Student: The target is 8-oxo-dGTP diphosphatase from Planctomycetota, in a sequence that may be one domain of it, and the binder is a 70-residue miniprotein. The sequences are:
Target: MSLPDLSRVTRVAVAIVEADGAYLVGVRGPDGPLPGYHEFPGGKLNHDERPNDGAVRECLEETGLDVLPVERVYECTHDYPHGRVELTFVLCRPAVAGRPAALGRFEWRLRRELGELKFPEANAPVVALLQSRP
Starting binder: QRRRRRRRRLRSLMSEFLRQNPNYDPAAFFDFAKEKRAAARSASSSSSSDSAADFDDDDILYFIASNPPQ
Where does the binder sit?

Tutor: On a mixed surface. The target offers acidic E58, E61 and E62 on a helix, basic R8, R28 and K44, a loop with P33 and L34, and a patch formed by Y80, P81 and H82. The binder meets it with helices 1, 2 and 4 and its C-terminal tail. Structures and outcomes here all come from computer models; no experiment has tested any of them.

Student: The first step joins R7->K in helix 1 with A65->V in helix 4. What do the old residues do?

Tutor: Binder R7 pairs with target E62 but sits near R105, a like charge. Binder A65 packs on V85. With both swaps, the design is a better predicted binder and becomes the template. K7 now forms a salt bridge with E39, and V65 reaches H78 and Y80 as well as V85. Valine's larger nonpolar side chain probably suits that patch, though the step doesn't separate the two swaps.

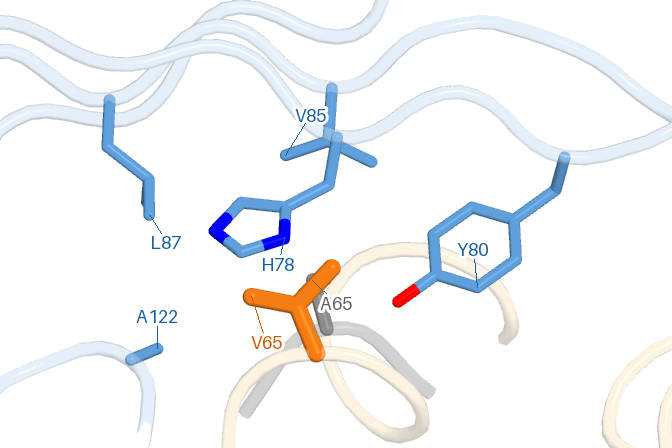
Binder A65->V beside target H78, Y80, V85, L87 and A122, with the old side chain gray, the new one orange and the target's residues blue. Only one of the repeated predictions is pictured each time, with dashes for its possible hydrogen bonds; a bond that most other predictions lack is treated as absent in the text.

Student: Next, I64->H in helix 4 plus P69->N in the tail?

Tutor: Binder I64 packs on target Y80, while P69 only grazes P33 and L34. The pair is a far poorer predicted binder, so the template stays. The modelled complex is too uncertain for its new contacts to be read. One plausible factor is that histidine is more polar than isoleucine where a nonpolar contact had been, but P69->N may share the blame.

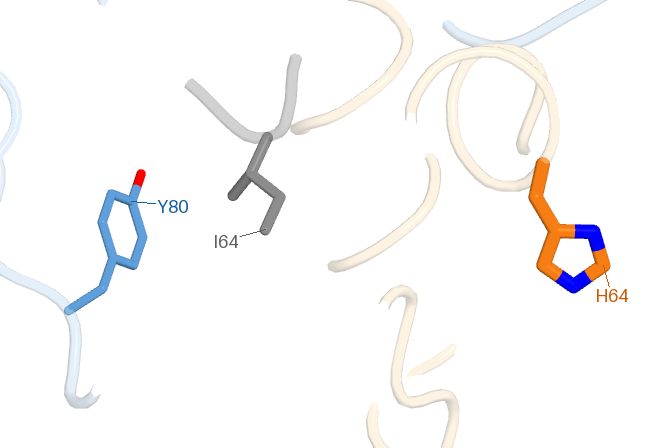
Binder I64->H near target Y80, with the variant laid onto the earlier design's pose.

Student: What about Q1->S at the N-terminus with P68->Q in the tail?

Tutor: Q1 has no steady contact, and binder P68 packs on target L34. This version is a better predicted binder, and it replaces the template. S1 still touches nothing steadily. Q68 forms a backbone-to-backbone hydrogen bond with E121, P69 takes over the packing on L34, and the side chain of Q70 bonds to the backbone of F119. The gain may come from this fuller set of tail contacts.

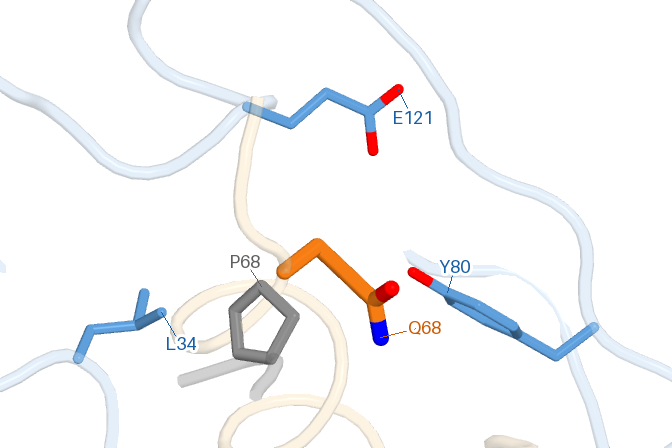
Binder P68->Q near target L34, Y80 and E121.

Student: Then R3->S in helix 1 plus Q70->N at the C-terminus?

Tutor: Binder R3 makes salt bridges with target E58 and E61. Q70 bonds to the backbone of F119 and packs on F119 and A124. The result is about as good a predicted binder as before, so the template is unchanged. S3 keeps a hydrogen bond to E58, N70 packs on E121, and S1 now bonds to E61. Packing by F63 and N67 on P33 disappears. Serine is uncharged but still polar, so the remaining bond may partly cover the lost charge pairing.

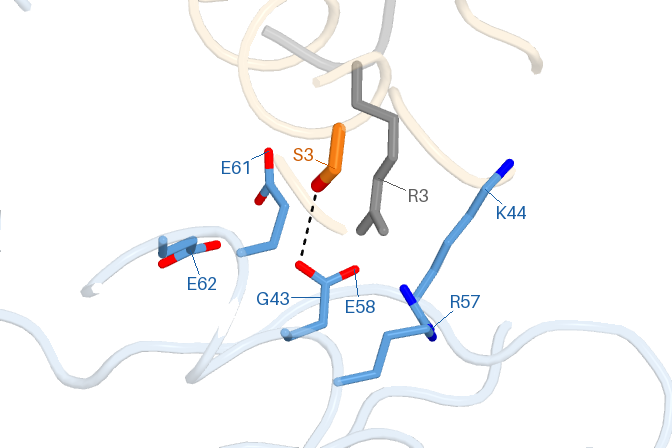
Binder R3->S near target G43, K44, R57, E58, E61 and E62.

Student: How does K7->M in helix 1 with F30->L in helix 2 fare?

Tutor: In the template, binder K7 pairs with target E62, and F30 packs on H82. The double swap is a poorer predicted binder and is dropped. M7 has no steady contact, while L30 still packs on H82. Losing a positive charge beside an acidic helix is a likely cost, but the loss of the aromatic ring could matter too.

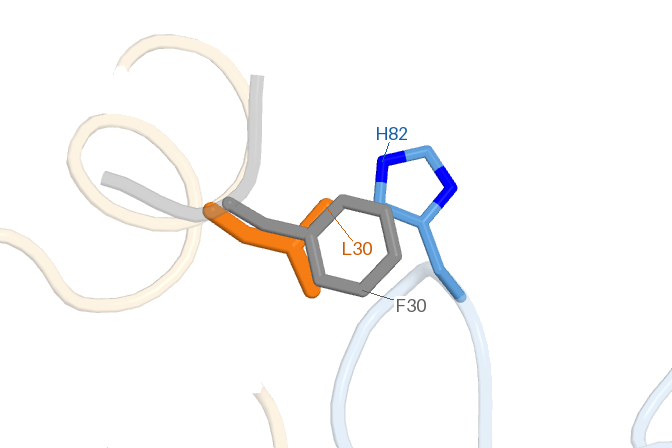
Binder F30->L beside target H82.

Student: And A27->L in helix 2 with S66->L in helix 4?

Tutor: Binder A27 packs on target P81, and S66 uses its backbone to bond with R28. Prediction sees no real change, so the template stands. L27 still packs on P81, and L66 keeps the bond to R28, as a backbone contact can survive a side-chain swap. K7 gains a bond to the backbone of G42, but D31 loses its bond to H82. Such offsetting changes may explain the flat result.

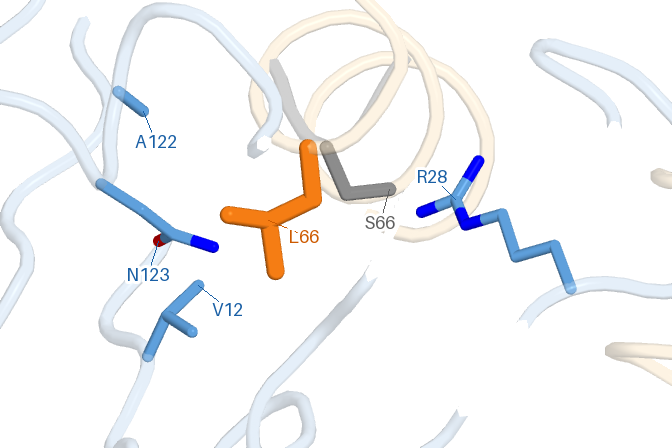
Binder S66->L near target V12, R28, A122 and N123.

Student: R11->L in helix 1, again alongside F30->L?

Tutor: Binder R11 packs on target G32 and P33, and F30 on H82. Together the swaps give a far poorer predicted binder; the template is kept. L11 still touches P33 and L30 still touches H82, but D57 loses its salt bridge with R8 and L61 its packing on H82. Those losses probably contribute, though neither swap can be blamed alone.

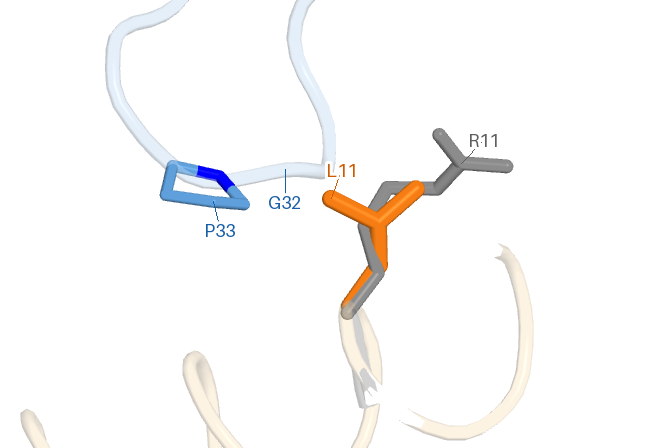
Binder R11->L near target G32 and P33.

Student: Now three swaps: A38->D in helix 2, Y62->A in helix 4 and Q70->N in the tail?

Tutor: A38 has no steady contact. Binder Y62 packs on target V12 and G43, and its side chain bonds to the backbone of G42. Q70 bonds to the backbone of F119 and packs on F119 and A124. Despite those contacts, the triple swap is a better predicted binder and becomes the template. D38 touches nothing steadily, A62 has only marginal contact, and N70 packs on E121. K7 now pairs with E58 and bonds to the backbone of G42, while R3 bonds to N46. These polar gains may offset the loss of tyrosine, but the contacts don't settle which swap helps.

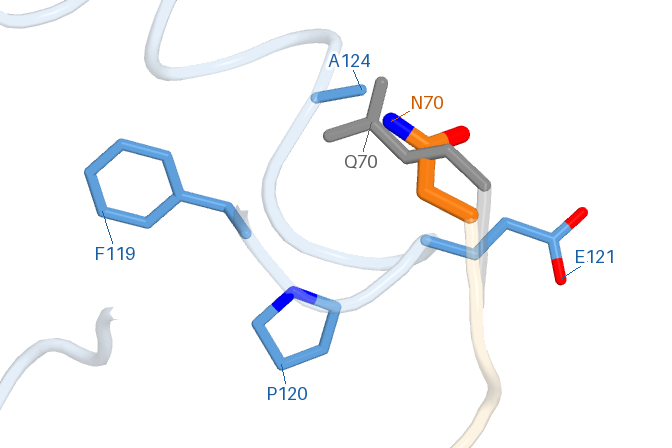
Binder Q70->N near target F119, P120, E121 and A124.

Student: On that template, R3->S returns with M14->L, both in helix 1?

Tutor: Binder R3 now pairs with target E58 and bonds to N46 and the backbone of K44, though it lies near the like-charged R57. M14 packs on P33. The outcome is level with the template, which stays. S3 keeps only a bond to E58, L14 still packs on P33, and R11 gains a salt bridge with E39. Methionine and leucine are both nonpolar, which fits the unchanged packing.

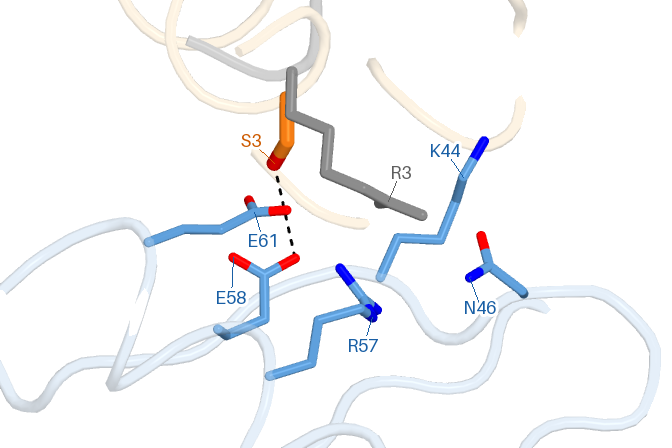
Binder R3->S near target K44, N46, R57, E58 and E61.

Student: D56->L, just before helix 4, with S66->D within it?

Tutor: Binder D56 forms a salt bridge with target K44, and the backbone of S66 bonds to R28. This pair is a far poorer predicted binder and is not carried forward. L56 has no steady contact. D66 pairs with K44 instead, but its bond to R28 is gone, as are D58's packing on K44 and Q68's on E121. Moving the negative charge apparently doesn't make up for what is lost.

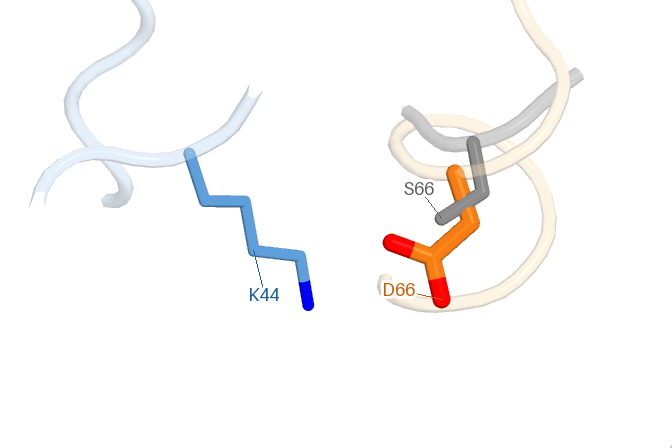
Binder S66->D near target K44, with the old binder laid onto the new pose.

Student: F30->L comes back, this time with D57->F in helix 4?

Tutor: Binder F30 packs on target H82, and D57 forms a salt bridge with R8. The combination is a far poorer predicted binder, and the template remains. L30 loses steady contact, F57 packs on H82 but no longer pairs with R8, and both D31 and L61 lose their contacts with H82. The broad loss around H82 is a likely reason, shared between the swaps.

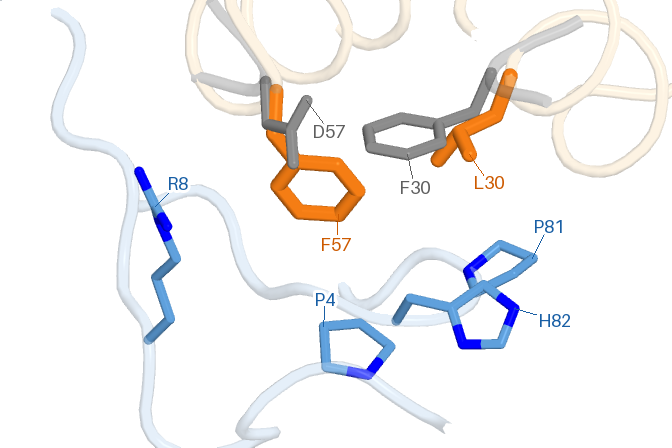
Binder F30->L and D57->F near target P4, R8, P81 and H82.

Student: What about R4->L in helix 1 with S66->L in helix 4?

Tutor: Binder R4 packs on target E61, and the backbone of S66 bonds to R28. The pair is a better predicted binder, so it is the new template. L4 still packs on E61, while L66 now packs on V12. R11 gains a salt bridge with E39, though R3 loses its contacts with N46 and E58. Leucine against valine is a sensible nonpolar match, but S66->L changed little in its earlier pairing, so the benefit may depend on context or on R4->L.

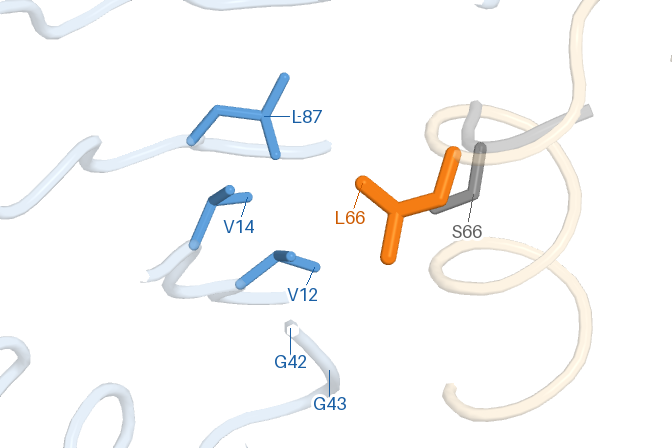
Binder S66->L near target V12, V14, G42, G43 and L87.

Student: R3->S once more, with D54->A in the loop before helix 4?

Tutor: Binder R3 pairs with target E61 but also crowds the like-charged R57. D54 has no steady contact. The design is neither a better nor a poorer predicted binder, and the template stays. S3 bonds to E61, and A54 still touches nothing steadily. Serine gives up a favorable charge pairing but also a like-charge clash, which may balance out.

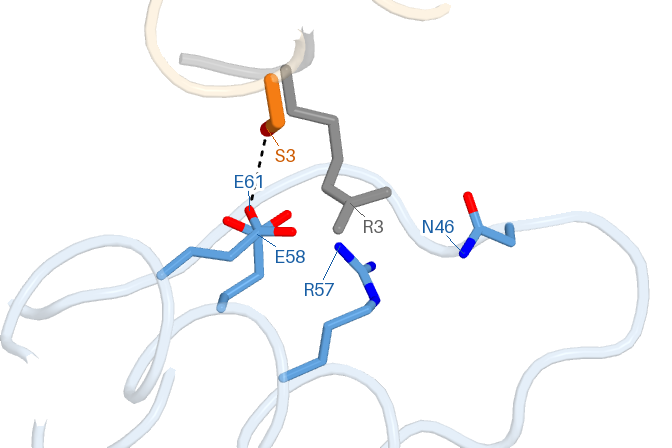
Binder R3->S near target N46, R57, E58 and E61.

Student: D31->N in helix 2 with D57->Q in helix 4?

Tutor: Binder D31 bonds to target H82; D57 packs on R8 and pairs with it. Again the prediction hardly moves, and the template holds. N31 keeps the bond to H82, as a polar residue can. Q57 has no steady contact, and L61 stops packing on R8. Those losses would suggest a cost, so the contacts don't explain the level result.

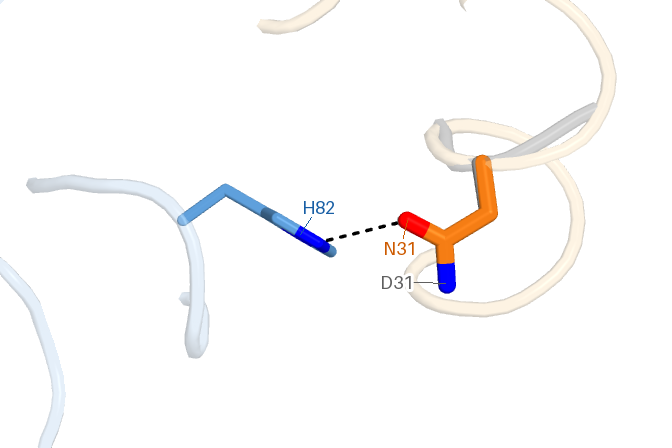
Binder D31->N beside target H82.

Student: L4->A in helix 1 and D59->E in helix 4?

Tutor: Binder L4 packs on target E61, and D59 forms a salt bridge with K44. This is an equally good predicted binder, so nothing is carried forward. A4 is too small to keep steady contact, and E59 packs on K44 without the salt bridge. S1 also loses its bond to E61, and D56 its pairing with K44. Why these losses cost so little isn't clear from the contacts.

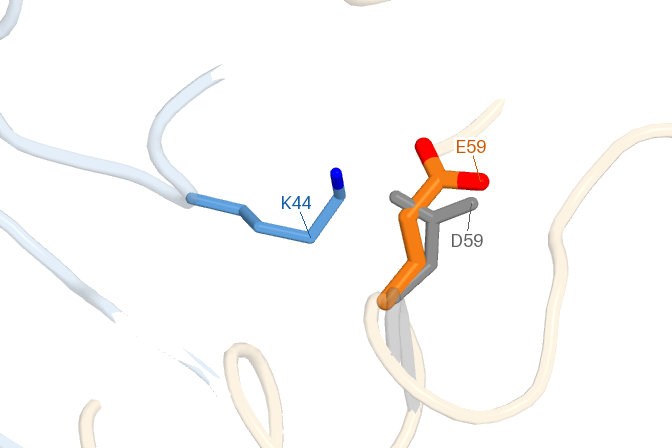
Binder D59->E beside target K44.

Student: Three swaps now: R11->L and S15->R in helix 1, plus D57->S in helix 4?

Tutor: Binder R11 pairs with target E39 and packs on P33, but lies near R28, a like charge. S15 is at the edge of G32 and P33, and D57 pairs with R8. The trio matches the template without beating it, so the template stays. L11 packs on P33, R15 bonds to the backbone of target D31 and packs on G32 and P33, and S57 only packs on R8. K7 loses its contacts with G42 and E58. R15's new contacts may compensate for some of the losses.

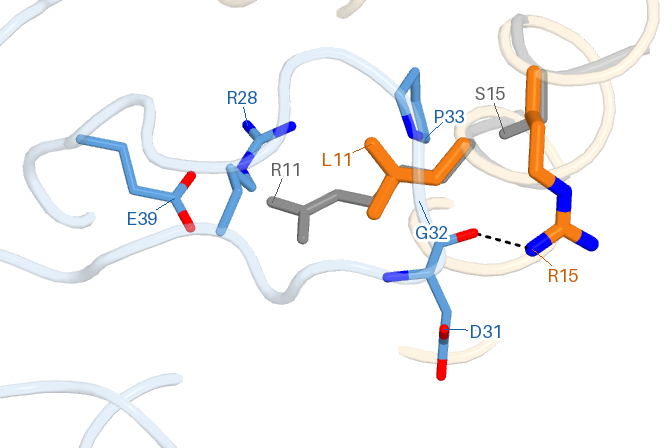
Binder R11->L and S15->R near target R28, D31, G32, P33 and E39.

Student: And R3->L in helix 1 with D57->R in helix 4?

Tutor: Binder R3 pairs with target E61 and sits close to the target's own R57. Binder D57 pairs with R8. The predicted binding is about the same, and the template is retained. L3 packs on E58 and E61. The binder's new R57 faces the like-charged R8, yet its side chain bonds to the backbone of H82. That bond may offset some of the repulsion.

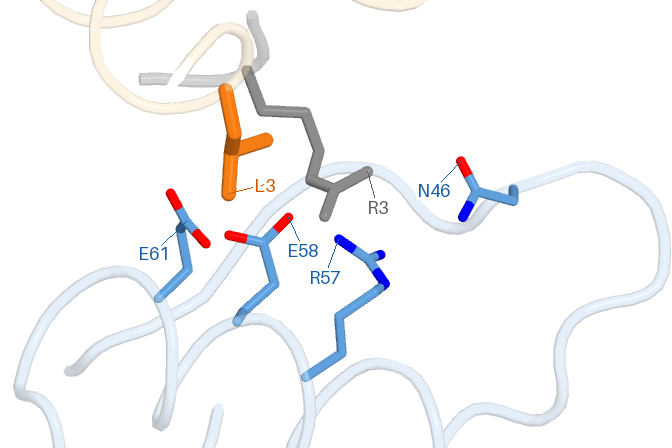
Binder R3->L near target N46, R57, E58 and E61.

Student: Which design finishes as the best?

Tutor: The template set by R4->L + S66->L, which also carries the swaps from the three earlier improvements. It is a far better predicted binder than the starting design.
Final binder: SRRLRRKRRLRSLMSEFLRQNPNYDPAAFFDFAKEKRDAARSASSSSSSDSAADFDDDDILAFIVLNQPN

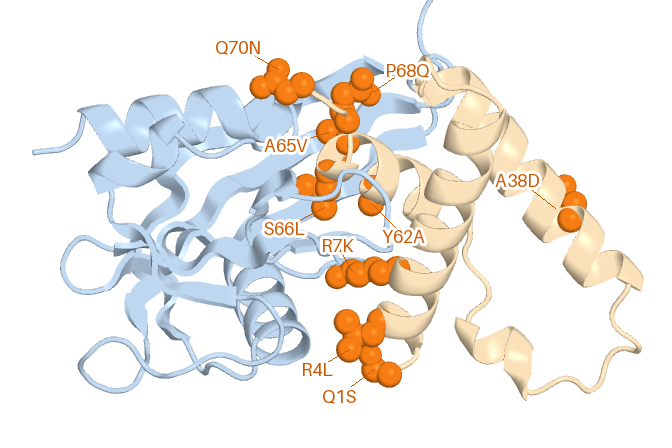
The whole final complex, with the target pale blue, the binder pale orange and the side chains that differ from the start shown as orange spheres.

Student: So what does this target want from a binder?

Tutor: The predictions favor nonpolar side chains on helix 4: I64 on target Y80, V65 on H78, V85 and L87, and L66 on V12. They disfavor histidine at 64 and aspartate at 66, though each was tried with a partner swap.

On helix 2, keeping F30 against H82 looks prudent. Leucine there appears in three poorer designs, but never alone. D31 can become asparagine and keep its bond to H82.

On helix 1, a positive K7 suits the target's acidic helix, and methionine there comes with a poorer result, again alongside F30->L. Position 3 is forgiving: serine and leucine both leave predictions about level. R11->L is level in one combination and far poorer in another, so its effect depends on company or remains hidden by it.

Acidic D56, D58 and D59 suit basic K44 and R8, but no single salt bridge is shown to be essential. D57 tolerates glutamine, serine and arginine in their combinations; phenylalanine appears only in a far poorer pair. In the tail, Q68, P69 and N70 together cover E121 and L34.

The broad lesson is to match nonpolar patches and opposite charges, avoid discarding several anchors at once, and test paired swaps separately before assigning credit.